# A nanobody interface on a Bacillaceae ferredoxin

The surface covered by the nanobody (VHH) combined a largely nonpolar patch of loops and helix with a rim of glutamates. The target was a ferredoxin from Bacillaceae, a small iron–sulfur electron carrier.

Target sequence: MMPYFTWVDKETCIACGLCGAIAENVFDYDDEGLAYGKLDCNKGTSPIPTEDEEEFMEAYESCPTESIKKQSSPYR

Starting binder: QVQLVESGGGLVQAGGSLRLSCAASGFTISDKYTYWYRQAPGKEREWVAAIEGAEGITRYADSVKGRFTISRDNAKNTVYLQMNSLKPEDTAVYYCNVIEVLSRGRVNHYWGQGTQVTVSA

Co-folded model of the target and the binder:
Amino acid sequence: MMPYFTWVDKETCIACGLCGAIAENVFDYDDEGLAYGKLDCNKGTSPIPTEDEEEFMEAYESCPTESIKKQSSPYR
Amino acid sequence: QVQLVESGGGLVQAGGSLRLSCAASGFTISDKYTYWYRQAPGKEREWVAAIEGAEGITRYADSVKGRFTISRDNAKNTVYLQMNSLKPEDTAVYYCNVIEVLSRGRVNHYWGQGTQVTVSA
Repeated sequence: MMPYFTWVDKETCIACGLCGAIAENVFDYDDEGLAYGKLDCNKGTSPIPTEDEEEFMEAYESCPTESIKKQSSPYR
Repeated sequence: QVQLVESGGGLVQAGGSLRLSCAASGFTISDKYTYWYRQAPGKEREWVAAIEGAEGITRYADSVKGRFTISRDNAKNTVYLQMNSLKPEDTAVYYCNVIEVLSRGRVNHYWGQGTQVTVSA
């Protein structure tokens, strides 16, 4: 099973409360209410821990603007 | 027993107004996450507006900001989308989506059947 890496595109993020409600171990909110990947300061360079993959995937699939990005290798 | 029903769609001239309703039965919407989406023929569904959580925080897509208003009437268990200054490009089937967060990683998704909005030039 390959790990996932994630970041939130803050230009398209609508500051919805959903991703933090679903996946609080993966996402947090900045001072403006925009979501970001908290594992790595939104860099997409830290693998999502196996125990958090289910909540991450649910948040990813539920994001109304597809602002949560996902890939099986580190970003950068 | 669980149902979302959209209504209020129709044909309207550009510049006109419509109010869509999303009435829920079998569950309570007052602390849930409600989204309006729309889908025009041959296009992907796009998010339009949100009213989220018990606080009722609202968000809008840039294409509708200032023209559409989402609201929630908890006593009627209904979410509304007031659409003003309608344009032909607003023509689409509008869908109501409610997400209930049961716990981390566990959600229920509820969808309505959609209501057609047609804006003539």

Nothing was measured in a laboratory, and all structures and outcomes were computed predictions. Numbering runs sequentially along each chain rather than following an antibody scheme. Every change was made to the binder, and each variant was built on and compared with the running best, initially the starting design.

## CDR1 and CDR2 at the target's loop

Y33→F removed the hydroxyl from a CDR1 tyrosine that lay against target G17 and L18. The variant was expected to bind about as tightly as the running best and was not kept. Phenylalanine touched the same residues, suggesting that the hydroxyl contributed little.

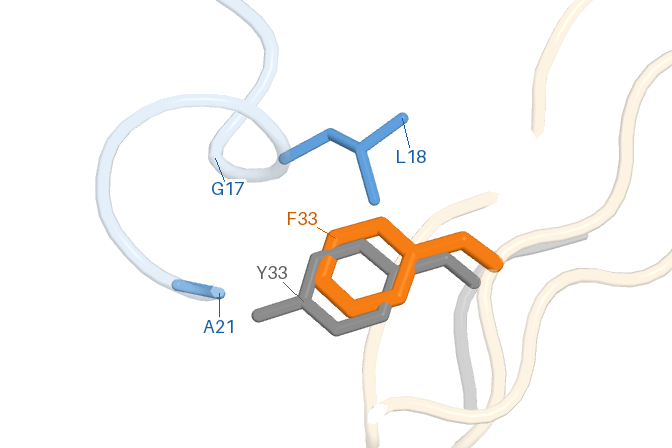
Y33→F beside target G17, L18 and A21, with the old side chain gray, the new one orange and target residues blue. Only one of the repeated predictions is pictured each time, with dashes for its possible hydrogen bonds; a bond that most other predictions lack is treated as absent in the text.

R59→V replaced a CDR2 arginine that touched target I14 and A15 and hydrogen-bonded to their backbone. The predicted hold stayed about as it was, and R59 remained. Valine retained only the contact with I14, so the hydrogen bonds appeared dispensable.

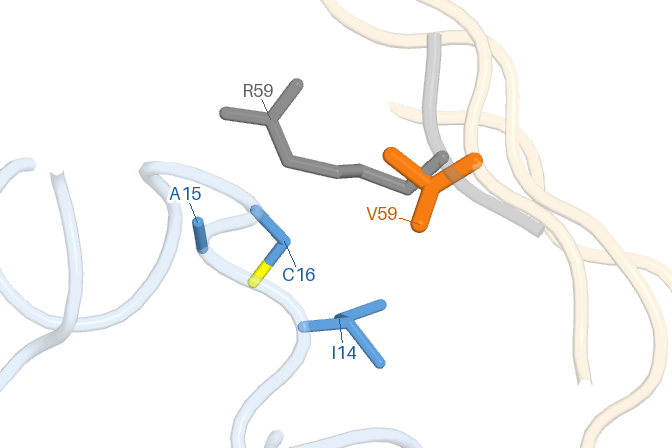
R59→V beside target I14, A15 and C16.

## CDR3 along the target's helices

G105→D added a side chain where CDR3 formed a backbone-to-backbone hydrogen bond with target I22. The edited binder was predicted to bind less strongly, and its position on the target became uncertain. Such a close approach may require glycine's small size or flexibility.

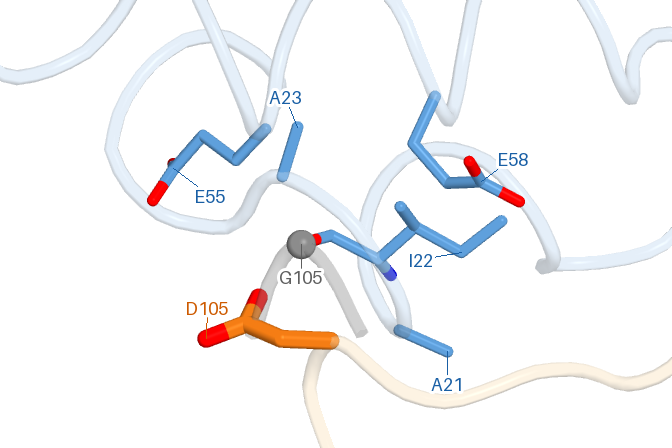
G105→D with target A21, I22, A23, E55 and E58.

V107→L lengthened a CDR3 side chain resting on target I22 and E58. The modelled consequence was weakened binding. No reliable arrangement emerged, but leucine may have been too long for a space that suited valine.

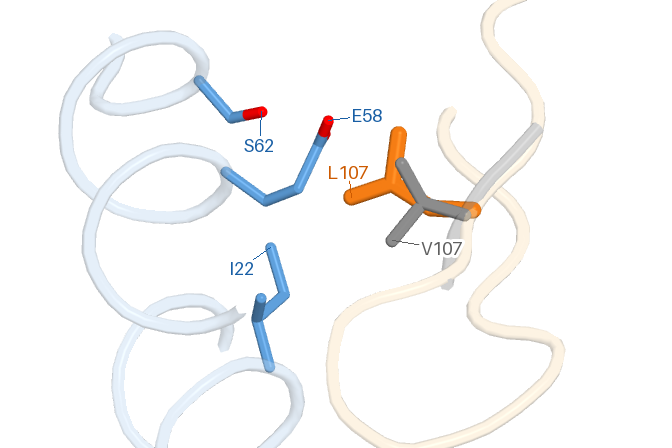
V107→L with target I22, E58 and S62.

## The nonpolar patch and its acidic rim

E52→I, R59→L, V101→F and R104→K were combined. Binder E52 had touched target C16 and hydrogen-bonded to the G17 backbone, while R59 held the I14–A15 loop. V101 had contacted target A21, and R104 had formed a salt bridge with target E24. Together the changes likely made a looser binder. The complex could not be modelled dependably, and no single cause could be identified.

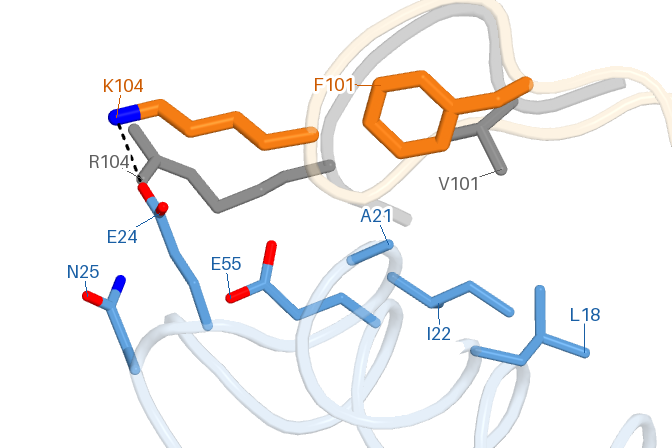
R104→K and V101→F with target L18, A21, I22, E24, N25 and E55.

The next variant carried Y33→N, Y35→P, R59→L and R104→S. The tyrosines had covered target G17, L18 and P64, and the arginines had engaged the I14–A15 loop and E24. It was predicted to be a far looser binder, with no well-defined placement. Removing aromatic cover and positive charge together, while putting proline into a strand, offered several plausible causes.

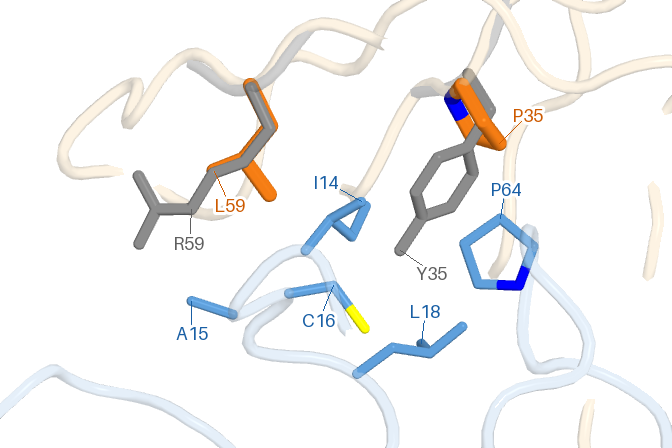
R59→L and Y35→P, overlaid on the earlier design's pose, with target I14, A15, C16, L18 and P64.

I29→V, Y33→F and H109→K altered CDR1 and CDR3. Binder I29 had no lasting contact, Y33 lay against target G17 and L18, and H109 hydrogen-bonded to target E58 and touched S62. This variant was expected to bind more tightly and became the running best. K109 formed a salt bridge with E58 and a hydrogen bond to S62, F33 additionally reached target A21, and V29 stayed out of contact. Since Y33→F alone had been neutral, lysine's firmer positive charge was the likeliest explanation, although it was not isolated.

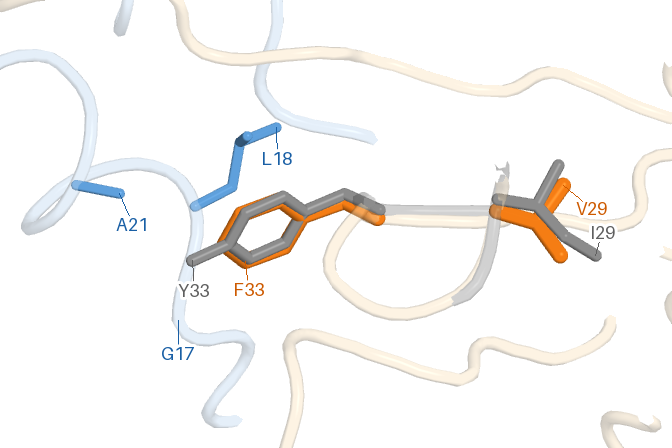
Y33→F and I29→V with target G17, L18 and A21.

## CDR2 and CDR3 around the patch

T58→I changed a CDR2 residue that made no consistent contact with the target. It left the computed hold essentially as it was and was not kept. Isoleucine also stayed clear of the target, and binder F33 lost its contact with target A21 at no evident cost.

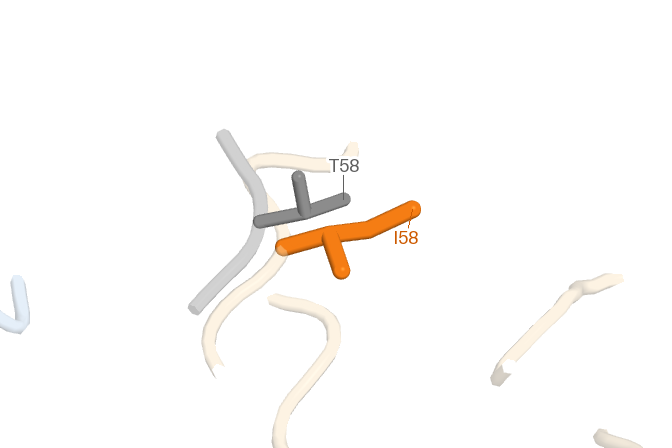
T58→I, with no target residue close enough to be drawn.

I99→L, G105→R and V107→L altered CDR3 where it met target L18, the I22 backbone, and I22 and E58, respectively. With these changes the binder was predicted to bind far less strongly, and it could not be placed reliably. Aspartate and arginine had now both appeared at position 105 in poorer variants, pointing to shape rather than charge, although V107→L was itself a known predicted liability.

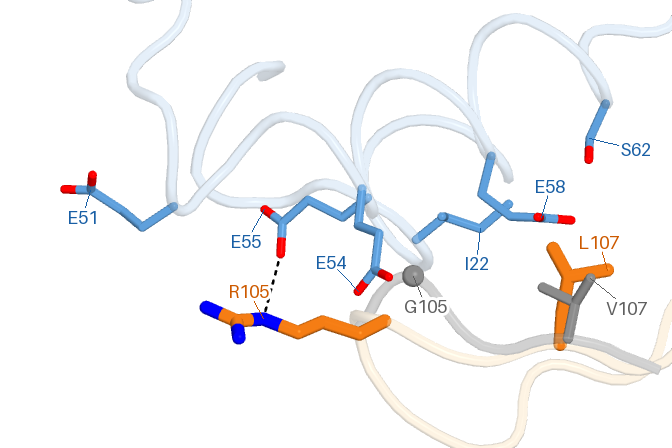
G105→R and V107→L with target I22, E51, E54, E55, E58 and S62.

F33→T, E52→L, T58→I and V101→L came next. Binder F33 had touched target G17, L18 and A21, E52 had met C16 and the G17 backbone, T58 was out of contact, and V101 touched A21. The predicted consequence was strengthened binding, and all the changes were carried forward.

L52 kept the contact with target C16 without the hydrogen bond, and L101 stayed on target A21. Neither T33 nor I58 steadily touched the target. Binder Y35 lost target L18, and R59 lost its hydrogen bond to target A15. These losses did not explain the gain. Removing a negative charge facing an acidic protein may have helped, as may the larger leucine at 101.

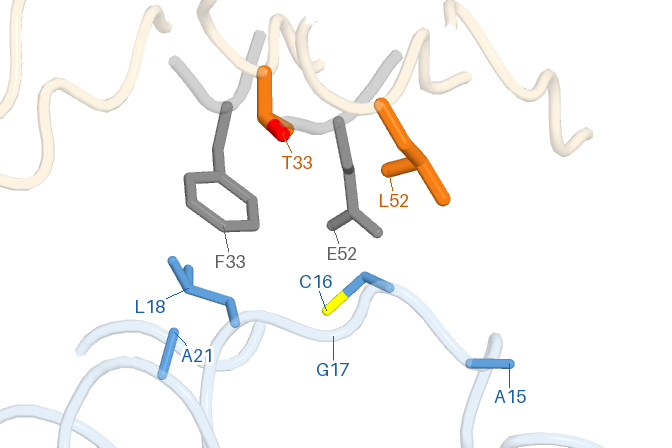
E52→L and F33→T with target A15, C16, G17, L18 and A21.

Y35→F, L52→V and K109→Q changed residues that contacted target P64, C16, and E58 and S62, respectively. They likely made the binder looser than the running best. F35 reached target L18 as well as P64, and V52 still touched C16. Q109 kept the hydrogen bond to S62 but lost the salt bridge to E58, while binder R104 lost a contact it had acquired with target E55. The result was consistent with a benefit from positive charge at 109, though the other changes may have contributed.

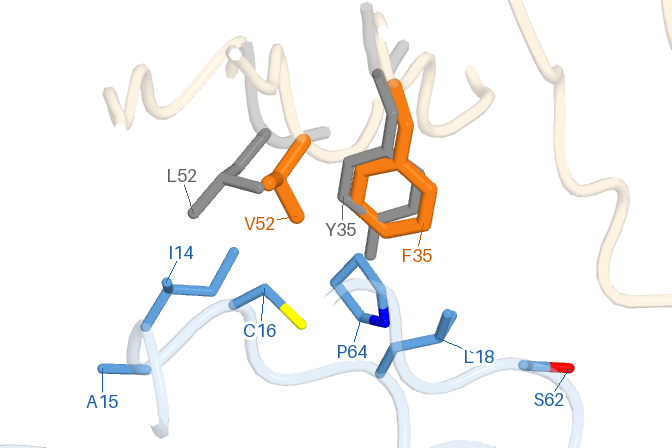
Y35→F and L52→V with target I14, A15, C16, L18, S62 and P64.

## Side chains facing target C16, L18 and A21

L52→G, L101→P and G105→N replaced the residues meeting target C16, A21 and the I22 backbone. The resulting variant was modelled as a far looser binder and had no trustworthy docked position. Lost nonpolar surface, a proline constraint on CDR3 and a side chain at 105 could each have been responsible.

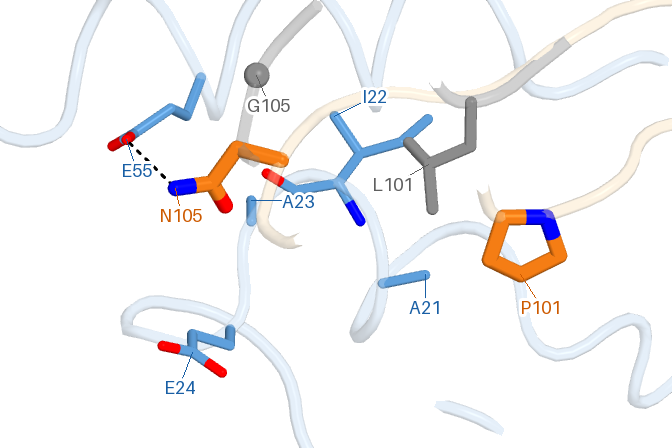
G105→N and L101→P with target A21, I22, A23, E24 and E55.

Y35→F, L52→H and L101→R altered the contacts with target P64, C16 and A21. This variant was expected to bind far more weakly. Its contacts could not be established, but histidine and arginine plausibly suited these nonpolar sites less well than leucine.

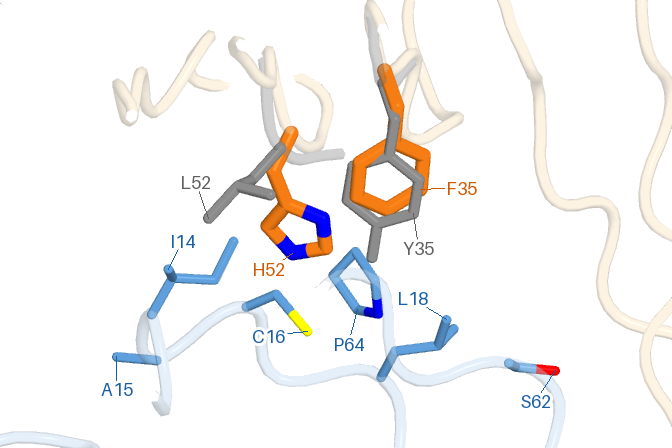
Y35→F and L52→H, overlaid on the earlier design's pose, with target I14, A15, C16, L18, S62 and P64.

L52→F, I99→Y and L101→N replaced aliphatic residues lying against target C16, L18 and A21. They left the predicted hold far looser and the binding geometry unresolved. The rings may have crowded the interface, and asparagine offered little to the methyl group of A21.

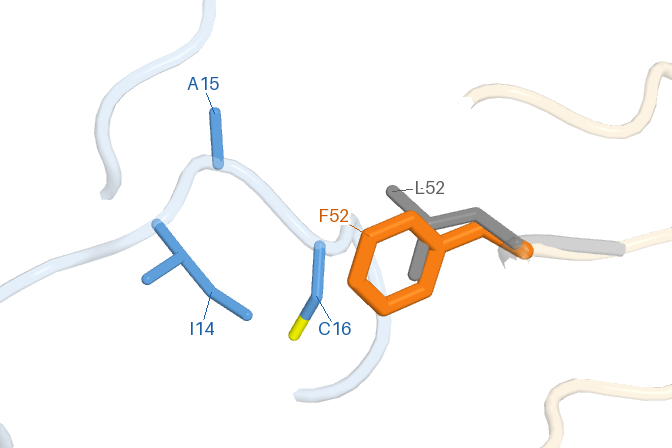
L52→F, overlaid on the earlier design's pose, with target I14, A15 and C16.

T33→F restored a ring at a CDR1 position where threonine made no lasting contact. The binder was predicted to bind far more strongly and became the running best. F33 rested on target L18, and Y35 regained its own contact there. Binder R59 recovered its hydrogen bond to target A15, and L101 extended to target I22. This isolated change suggested that the ring helped seat the whole interface, and that the earlier variant containing F33→T had improved despite that substitution.

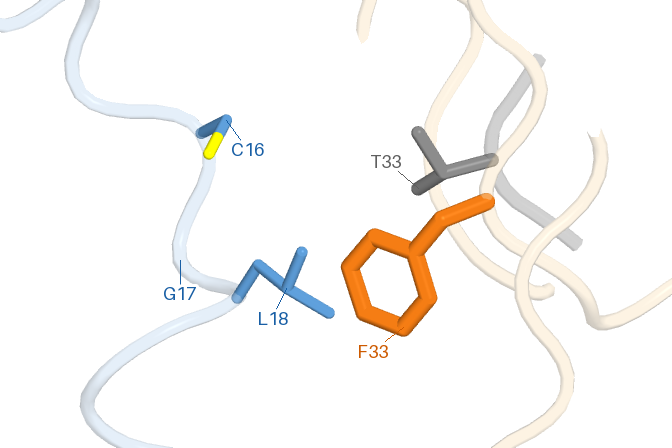
T33→F with target C16, G17 and L18.

F33→M, L101→Y and G105→E changed the residues meeting target L18, A21 and I22, and the I22 backbone, respectively. The computed consequence was greatly weakened binding, without a credible model of the complex. Losing the ring at 33, adding bulk at 101 and replacing glycine at 105 were all plausible causes.

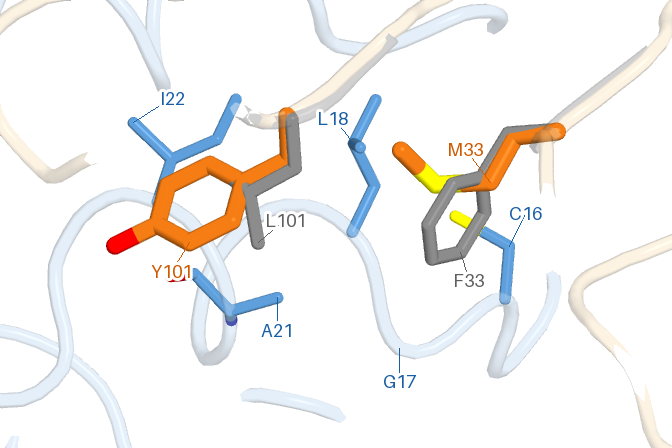
L101→Y and F33→M, overlaid on the earlier design's pose, with target C16, G17, L18, A21 and I22.

## The interface as a whole

The best design overall was the T33→F variant, which differed from the start by I29→V, Y33→F, E52→L, T58→I, V101→L and H109→K. It was predicted to bind far more tightly than the starting design, with a confidently modelled interface.

Final binder: QVQLVESGGGLVQAGGSLRLSCAASGFTVSDKFTYWYRQAPGKEREWVAAILGAEGIIRYADSVKGRFTISRDNAKNTVYLQMNSLKPEDTAVYYCNVIELLSRGRVNKYWGQGTQVTVSA

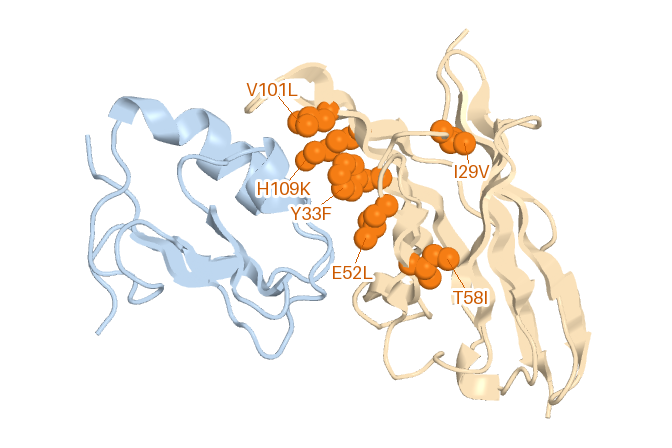
The final complex, with the target pale blue, the binder pale orange and side chains that differ from the start as orange spheres.

The predictions favored an aromatic residue at binder position 33, joined by Y35 and I99 around target L18. Medium-sized aliphatic residues suited the neighboring sites: L52 against target C16, L101 against A21 and I22, and V107 against I22 and E58. Framework residues Y37 and W47 covered target P64, with W47 also reaching I14 and T65, but neither was varied.

At the acidic rim, the favored design paired binder K109 with target E58 and R104 with target E24, although neither pairing was tested alone. Positions 58 and 59 tolerated the single changes tried.

The predictions argued against replacing G105, lengthening V107 to leucine or shrinking F33 to threonine. More tentatively, because the evidence came from combined changes, they disfavored aromatic rings at 52, 99 and 101, and polar residues or proline at 101.